The target is a globin domain-containing protein from Bacillariaceae.

Target sequence: MVHDMSYNTVSNVIATWEKVRQVKDYEHVVGTQLFQKFFASTPNAMTVFGFPKGSDPSSKDSLENPRFVKKAKWFIRVFIQMIERSLDMLGPDSELLTEILLELGQRHVRYGVDTSYYPAMGKVLLVVLDDVLDEKTFTPQVRKDWEEVYTALYTDMIEGHNMVNV

Starting minibinder: EEEDSLLDLFEFIIDLLRSGDGSRESVLKVLLKFFDASFSFIQSPDDGDEGEDEEEELMEKFLELFKKNGFFKQ

In silico complex, binder last:
Amino acid sequence: MVHDMSYNTVSNVIATWEKVRQVKDYEHVVGTQLFQKFFASTPNAMTVFGFPKGSDPSSKDSLENPRFVKKAKWFIRVFIQMIERSLDMLGPDSELLTEILLELGQRHVRYGVDTSYYPAMGKVLLVVLDDVLDEKTFTPQVRKDWEEVYTALYTDMIEGHNMVNV
Amino acid sequence: EEEDSLLDLFEFIIDLLRSGDGSRESVLKVLLKFFDASFSFIQSPDDGDEGEDEEEELMEKFLELFKKNGFFKQ
Repeated sequence: MVHDMSYNTVSNVIATWEKVRQVKDYEHVVGTQLFQKFFASTPNAMTVFGFPKGSDPSSKDSLENPRFVKKAKWFIRVFIQMIERSLDMLGPDSELLTEILLELGQRHVRYGVDTSYYPAMGKVLLVVLDDVLDEKTFTPQVRKDWEEVYTALYTDMIEGHNMVNV
Repeated sequence: EEEDSLLDLFEFIIDLLRSGDGSRESVLKVLLKFFDASFSFIQSPDDGDEGEDEEEELMEKFLELFKKNGFFKQ
């Protein structure tokens, strides 16, 4: 639950995200890695994009398909924006963030998103952060803080799924 | 370019929710419609002819919806 987060955990995550923002073209760099690694590890999620199950997001066929690229770019930009806006709301605006996540979780049922996709994306996020940040920044403690924050975010999303489920 | 403008509008919607200006219920409804439209775009059939203008159509639909709810004055 996002409202149960400690100040130190939130502070570490925000501070390290600011270092991510210092990477040139970070939205493209981070977002492309997130997208490709997530769908490579979770190929069944490709159906959310209207592509055949098991499509390879890193293949020449996908990267040369203009519609695939347009959809991927849109997904990446919205996802990065949601990360950044969630970090802005952690702490003083955590009740608003919870309300947003519950409503979004309810919507994601209709979108066809399986709740297992959230932890899968979380694992990919940690890999990407480890790749773009140095060891002195992405310490074992910071990794644990990010894992805690991301888990809190998707726990609220999954609660939204439960509100729709019978 | 147009993608940036739409995402700037998304950021503005979040800022409006955080500030408490306007009806929270109405602003949240617009935000949720943005996500509905985004997933409709993402999940649209892979038909060569229809994908060309989808980003611009999404932008126009969202701006019209935002204006109808009175959240964005010029």

All structures and effects described here are computed predictions, and no binding has been measured.

## Design 1: L7T+R18K+F34Y+E55K

Following L7T+R18K+F34Y+E55K, predicted binding is greatly reduced, and the binder cannot be placed reliably. In the starting design, R18 on helix 1 forms a salt bridge with target D93 and hydrogen-bonds to the backbone of target D88. Lysine keeps the charge but may not reach both partners. Binder L7 and F34 also lie at the interface, so the cause remains open.

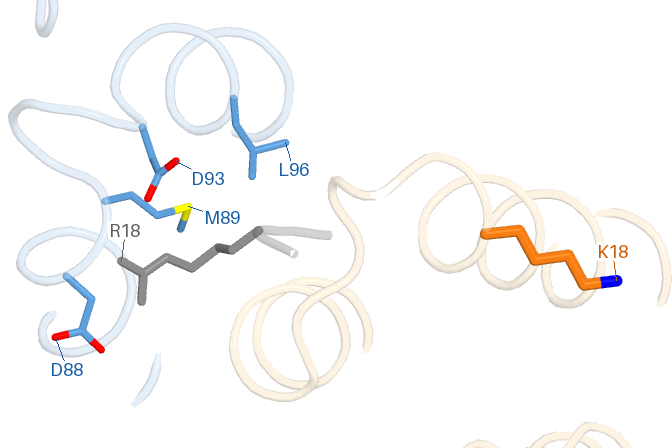
R18K overlaid on the earlier pose, with the old side chain gray, the new one orange, and target D88, M89, D93 and L96 blue. In every panel, a dashed line is a polar contact in that particular model; the discussion ignores those that don't recur across predictions.

## Design 2: F35R+F39E+D47E+L58F

F35R+F39E+D47E+L58F on the binder: predicted binding is far below that of the start, still the best design so far. No dependable pose emerges. On helix 2, F35 originally rests against target V78, M82 and L104, and F39 against target H108 and Y111. Burying charges on this largely nonpolar surface is probably costly, though neither mutation is tested alone.

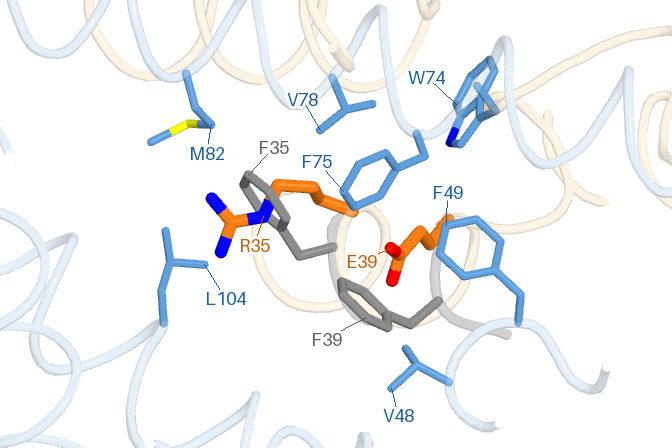
F35R+F39E overlaid on the earlier pose, with target F49, W74, F75, V78, M82 and L104.

## Design 3: L7M+R24L+L32M+P45K

Under L7M+R24L+L32M+P45K, the interface is expected to become neither stronger nor weaker. Binder M7 reaches beyond target R77 to W74, V78 and Q81, and binder M32 adds target I100. However, R24L removes a salt bridge to target E99. These changes may cancel, or each may matter little.

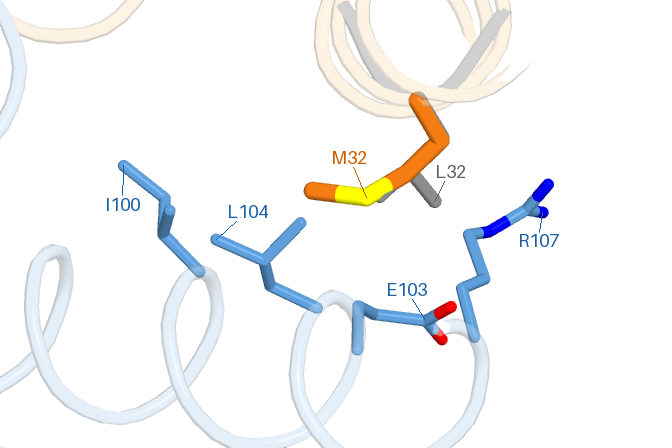
L32M with target I100, E103, L104 and R107.

## Design 4: E3L

Following E3L, predicted binding is essentially unaltered. Near the start of helix 1, leucine keeps glutamate's contact with target W74 and adds target K73. A nonpolar side chain suits an aromatic ring and a lysine's carbon chain, but the extra packing brings no clear benefit by itself.

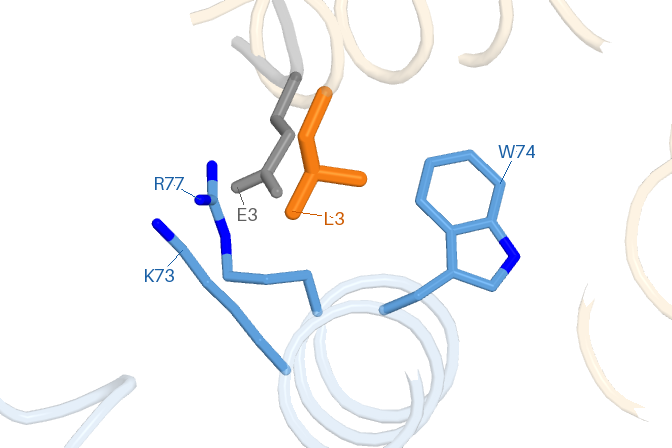
E3L with target K73, W74 and R77.

## Design 5: R24K

R24K leaves modelled binding about level with the best design so far. On helix 2, lysine preserves the salt bridge to target E99 but gives up arginine's packing against target L96, which suggests that this packing is dispensable.

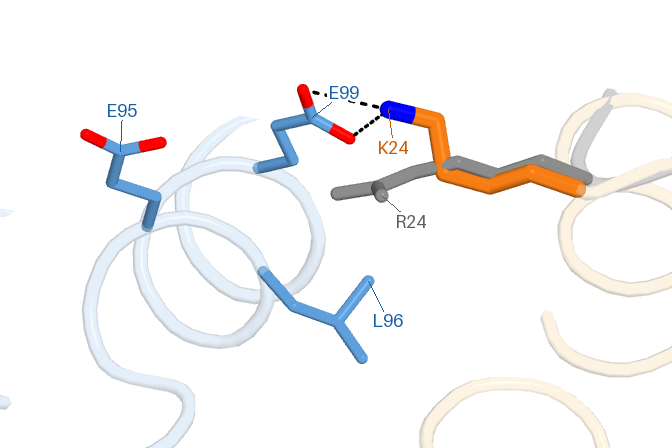
R24K with target E95, L96 and E99.

## Design 6: L58A

Under L58A, the predicted interface stays about as strong. The leucine on helix 3 leans against target W74, whereas the shorter alanine makes no lasting target contact. Several other binder residues surround that tryptophan, which may explain why one can be spared.

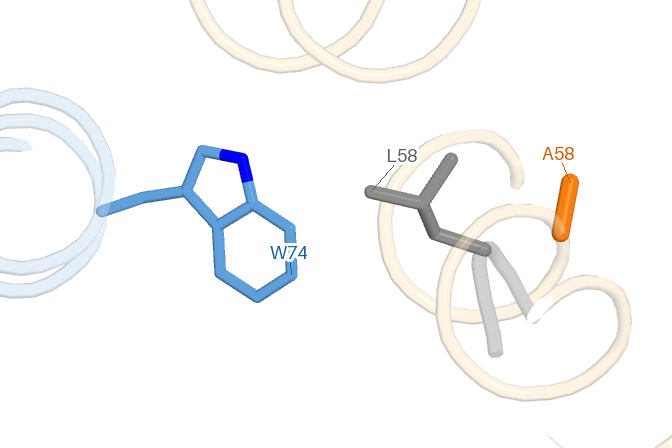
L58A with target W74.

## Design 7: R24W+L28S+D36L+D47E

Following R24W+L28S+D36L+D47E, predicted binding falls sharply, leaving no trustworthy pose. In the starting helix 2, D36 pairs with target R107 and R110 and hydrogen-bonds to target Y111, while R24 and L28 meet target E99. Leucine and tryptophan cannot replace the salt bridges. That is a plausible cause, but the individual effects cannot be separated.

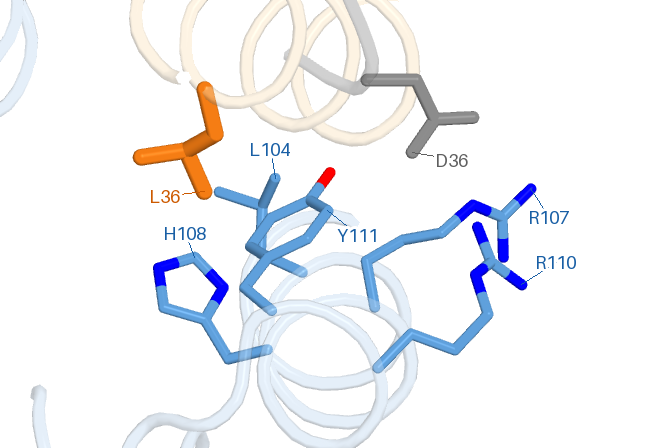
D36L overlaid on the earlier pose, with target L104, R107, H108, R110 and Y111.

## Design 8: L32N

L32N on the binder: computed binding is roughly flat against the best design so far. Asparagine loses leucine's contact with target L104 but still lies against target E103 and R107. These charged neighbours probably help this helix 2 position accept a polar residue as readily as leucine or methionine.

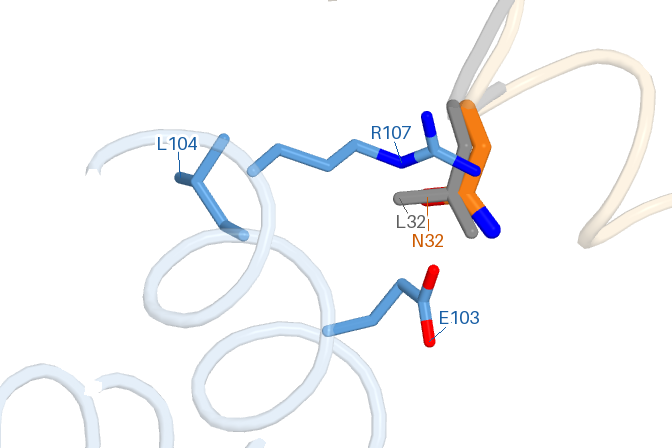
L32N with target E103, L104 and R107.

## Design 9: F41M

Under F41M, the interface is predicted to keep about the same strength. Late in helix 2, phenylalanine touches target K70, K71 and W74, whereas methionine retains only W74. The ring's contacts with the lysines therefore seem to contribute little.

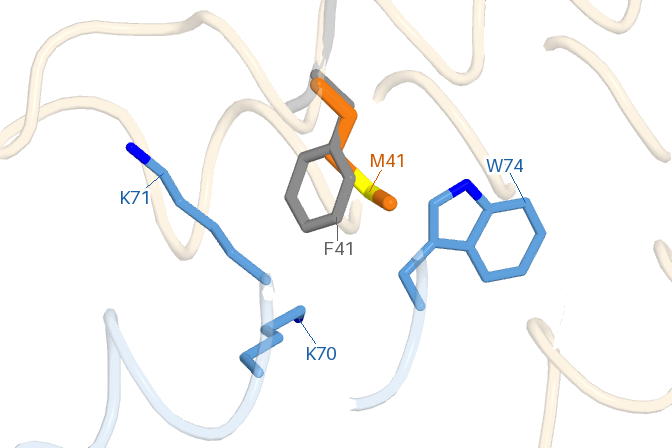
F41M with target K70, K71 and W74.

## Design 10: E3L+L32N+D49K+G51I

Following E3L+L32N+D49K+G51I, predicted binding is enhanced. On helix 3, I51 packs against target R67 and K70, which glycine only grazed. In the binder's loop, K49 gains a backbone hydrogen bond with target R67, where aspartate had no stable contact. Binder L3 covers target K73, W74 and R77, and binder N32 again gives up target L104.

E3L and L32N are each neutral alone, so the gain may come from the other mutations or from the combination. All four are carried forward in the new best design so far.

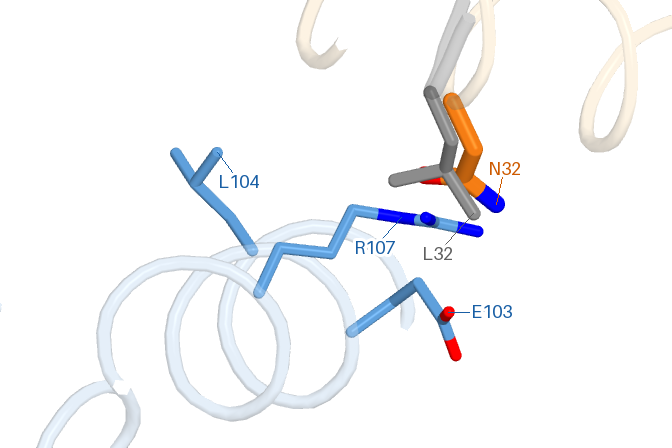
L32N in this combination, with target E103, L104 and R107.

## Design 11: F10L+R18Y+R24K+P45E

F10L+R18Y+R24K+P45E brings predicted binding down relative to design 10. Binder Y18 still touches target M89 and D93, but loses arginine's salt bridge to D93 and its hydrogen bond to the target D88 backbone. This is a likely contributor, although F10L also drops contact with target R85, and P45E loses a backbone hydrogen bond with target R67.

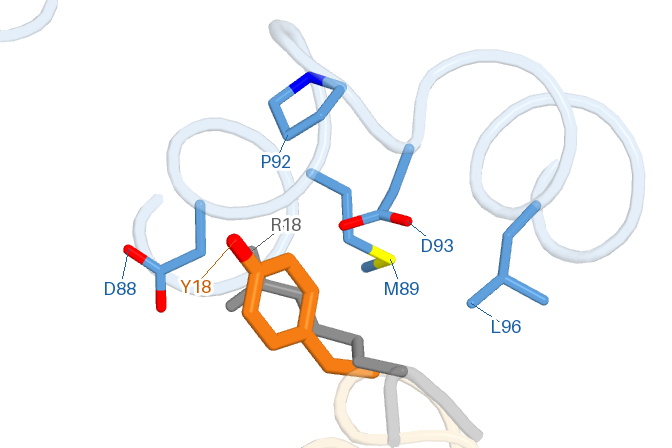
R18Y with target D88, M89, P92, D93 and L96.

## Design 12: R18Y+L28N+D36T+E52W

Under R18Y+L28N+D36T+E52W, the interface is expected to become much weaker, and the binder's placement is uncertain. Neutral residues replace both R18, the partner of target D93, and D36, the partner of target R107 and R110. Losing charge pairing on two helices at once could explain the drop, but there are no reliable new contacts to confirm it.

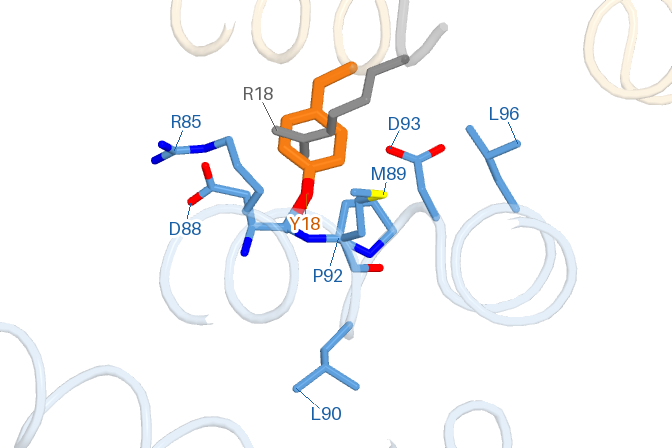
R18Y overlaid on the earlier pose, with target R85, D88, M89, D93 and L96.

## Design 13: L7I+F10L+E11H+D47E

Following L7I+F10L+E11H+D47E, modelled binding improves. On helix 1, H11 hydrogen-bonds to target Q81 and R85, which glutamate hardly reached. Binder I7 keeps the packing against target R77, V78 and Q81, while the smaller L10 retains only target M82. Loop position 47 still has no stable target contact.

Histidine can both donate and accept hydrogen bonds, making it an attractive explanation, though it is not tested alone. With all four mutations kept, this becomes the best design so far.

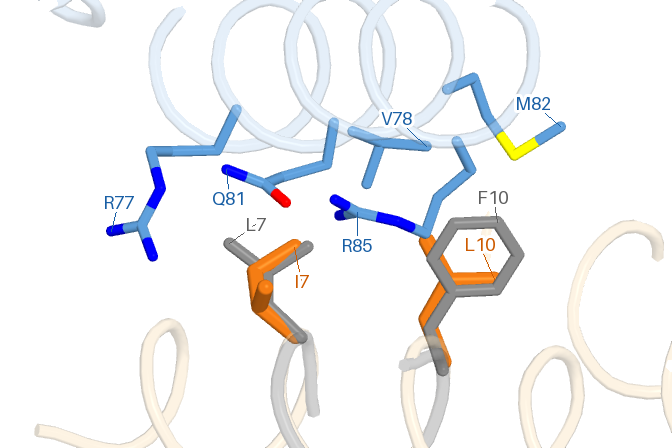
L7I+F10L with target R77, V78, Q81, M82 and R85.

## Design 14: L3F+I14D+R18K+I42M

L3F+I14D+R18K+I42M on the binder: predicted binding is down steeply from design 13. The pose shifts, and binder positions 3, 14 and 18 all lose their hold on the target. On helix 2, M42 still sits against target F49 and F75, as isoleucine did, so the damage seems centred on helix 1. One possible cause is I14D, which puts a charge where isoleucine packed against target R85 and M89.

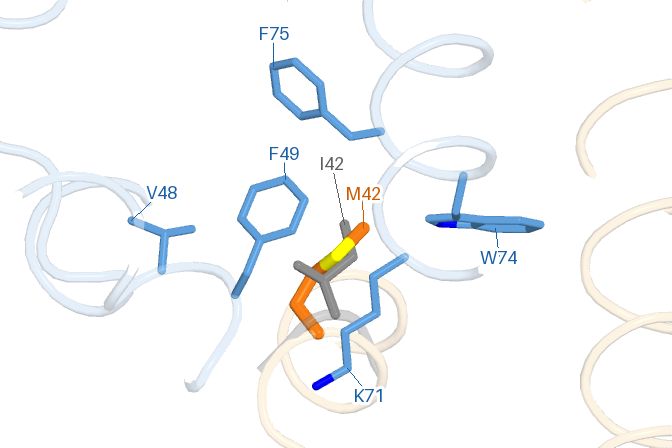
I42M with target V48, F49, K71, W74 and F75.

## Design 15: L6A

Under L6A, the predicted interface becomes stronger, and here a single mutation earns the credit. Alanine on helix 1 touches target W74, as leucine did, and no new contact accounts for the gain. A smaller side chain may ease crowding around the tryptophan. L6A is carried forward into the best design so far.

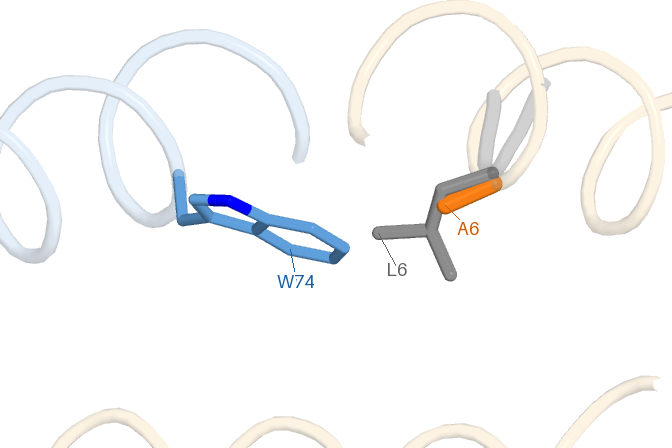
L6A with target W74.

## Design 16: R24K

Following R24K, predicted binding is about the same as for design 15. Lysine again keeps the salt bridge to target E99 and loses contact with target L96. Either positive residue appears to serve at this binder position, and arginine stays.

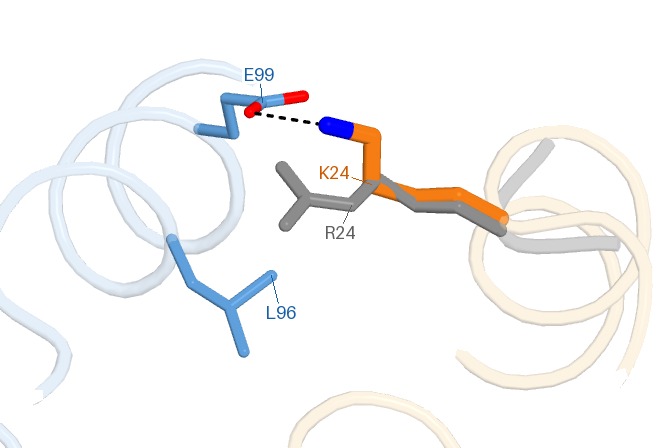
R24K with target L96 and E99.

## Design 17: L3I+F35Y+I51A+L58M

L3I+F35Y+I51A+L58M puts computed binding far below the best design so far. Binder I3 loses target K73, and binder A51 loses target P66 and R67, while M58 stays on target W74. Binder Y35 keeps its contacts and adds target R107, but brings a hydroxyl toward the target's nonpolar M82 and L104. Thinner packing and a poorly accommodated polar group could both contribute.

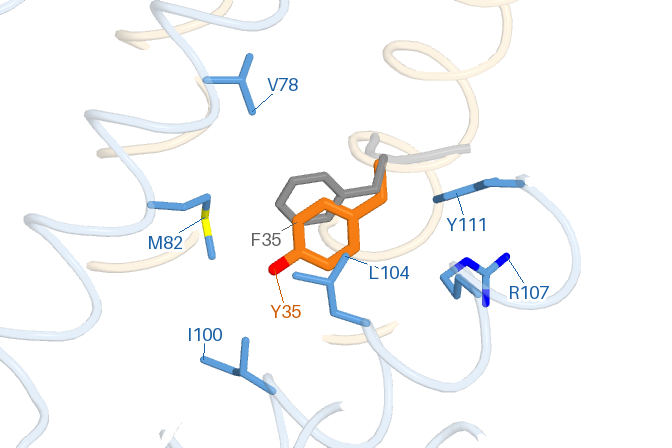
F35Y with target V78, M82, I100, L104, R107 and Y111.

## Design 18: L3V+R24F+L28F+I51Y

Under L3V+R24F+L28F+I51Y, the interface is predicted to become far weaker. Binder V3 no longer reaches target K73, F24 cannot form the salt bridge to target E99, and Y51 keeps target R67 but loses P66 and K70. Binder F28 gains target I100 and E103, apparently without offsetting the other changes. No one mutation can be singled out.

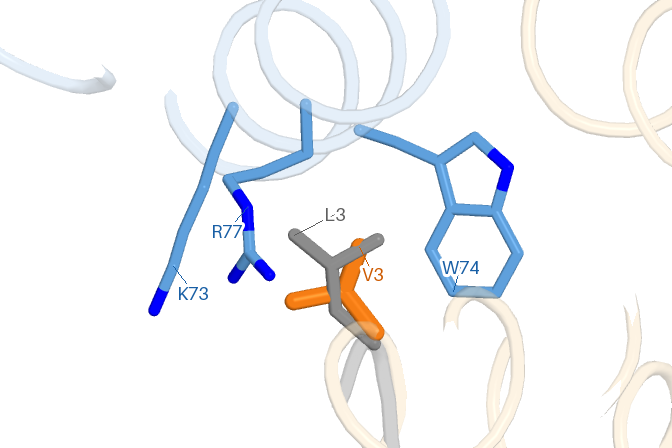
L3V with target K73, W74 and R77.

## The resulting binder

The best design overall is design 15, predicted to bind far better than the start, with a confidently modelled interface. It carries E3L+L6A+L7I+F10L+E11H+L32N+D47E+D49K+G51I.

Final sequence: EELDSAIDLLHFIIDLLRSGDGSRESVLKVLNKFFDASFSFIQSPDEGKEIEDEEEELMEKFLELFKKNGFFKQ

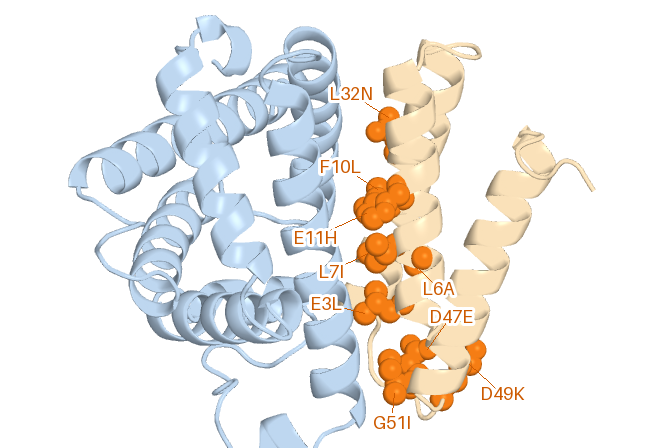
The whole final complex, with the target pale blue, the binder pale orange, and side chains that differ from the start as orange spheres.

## What this target wants from a binder

On binder helix 1, the predictions favor aliphatic side chains at 3, 7, 10 and 14, following the target surface from K73 to M89. They prefer a small alanine at 6, beside target W74, the only gain traced to one mutation. Histidine at 11 supplies hydrogen bonds to target Q81 and R85, and arginine at 18 engages target D88 and D93.

On helix 2, they favor phenylalanine at 35 and 39 against target M82, L104, H108 and Y111, and a nonpolar residue at 42 against target F49 and F75. Matching charges accompany this packing: arginine or lysine at 24 for target E99, and aspartate at 36 for target R107 and R110. On helix 3, isoleucine at 51 fits target P66, R67 and K70. Binder positions 32, 41 and 58 each tolerate a substitution in the starting design.

The predictions disfavor designs that replace binder R18 or D36, put charges at 14, 35 or 39, add a hydroxyl at 35, or exchange L3 and I51 for other shapes. These warnings all come from combined mutations, so they mark risks rather than proven causes. The favored approach is to preserve the nonpolar packing and its flanking salt bridges while refining the fit around them.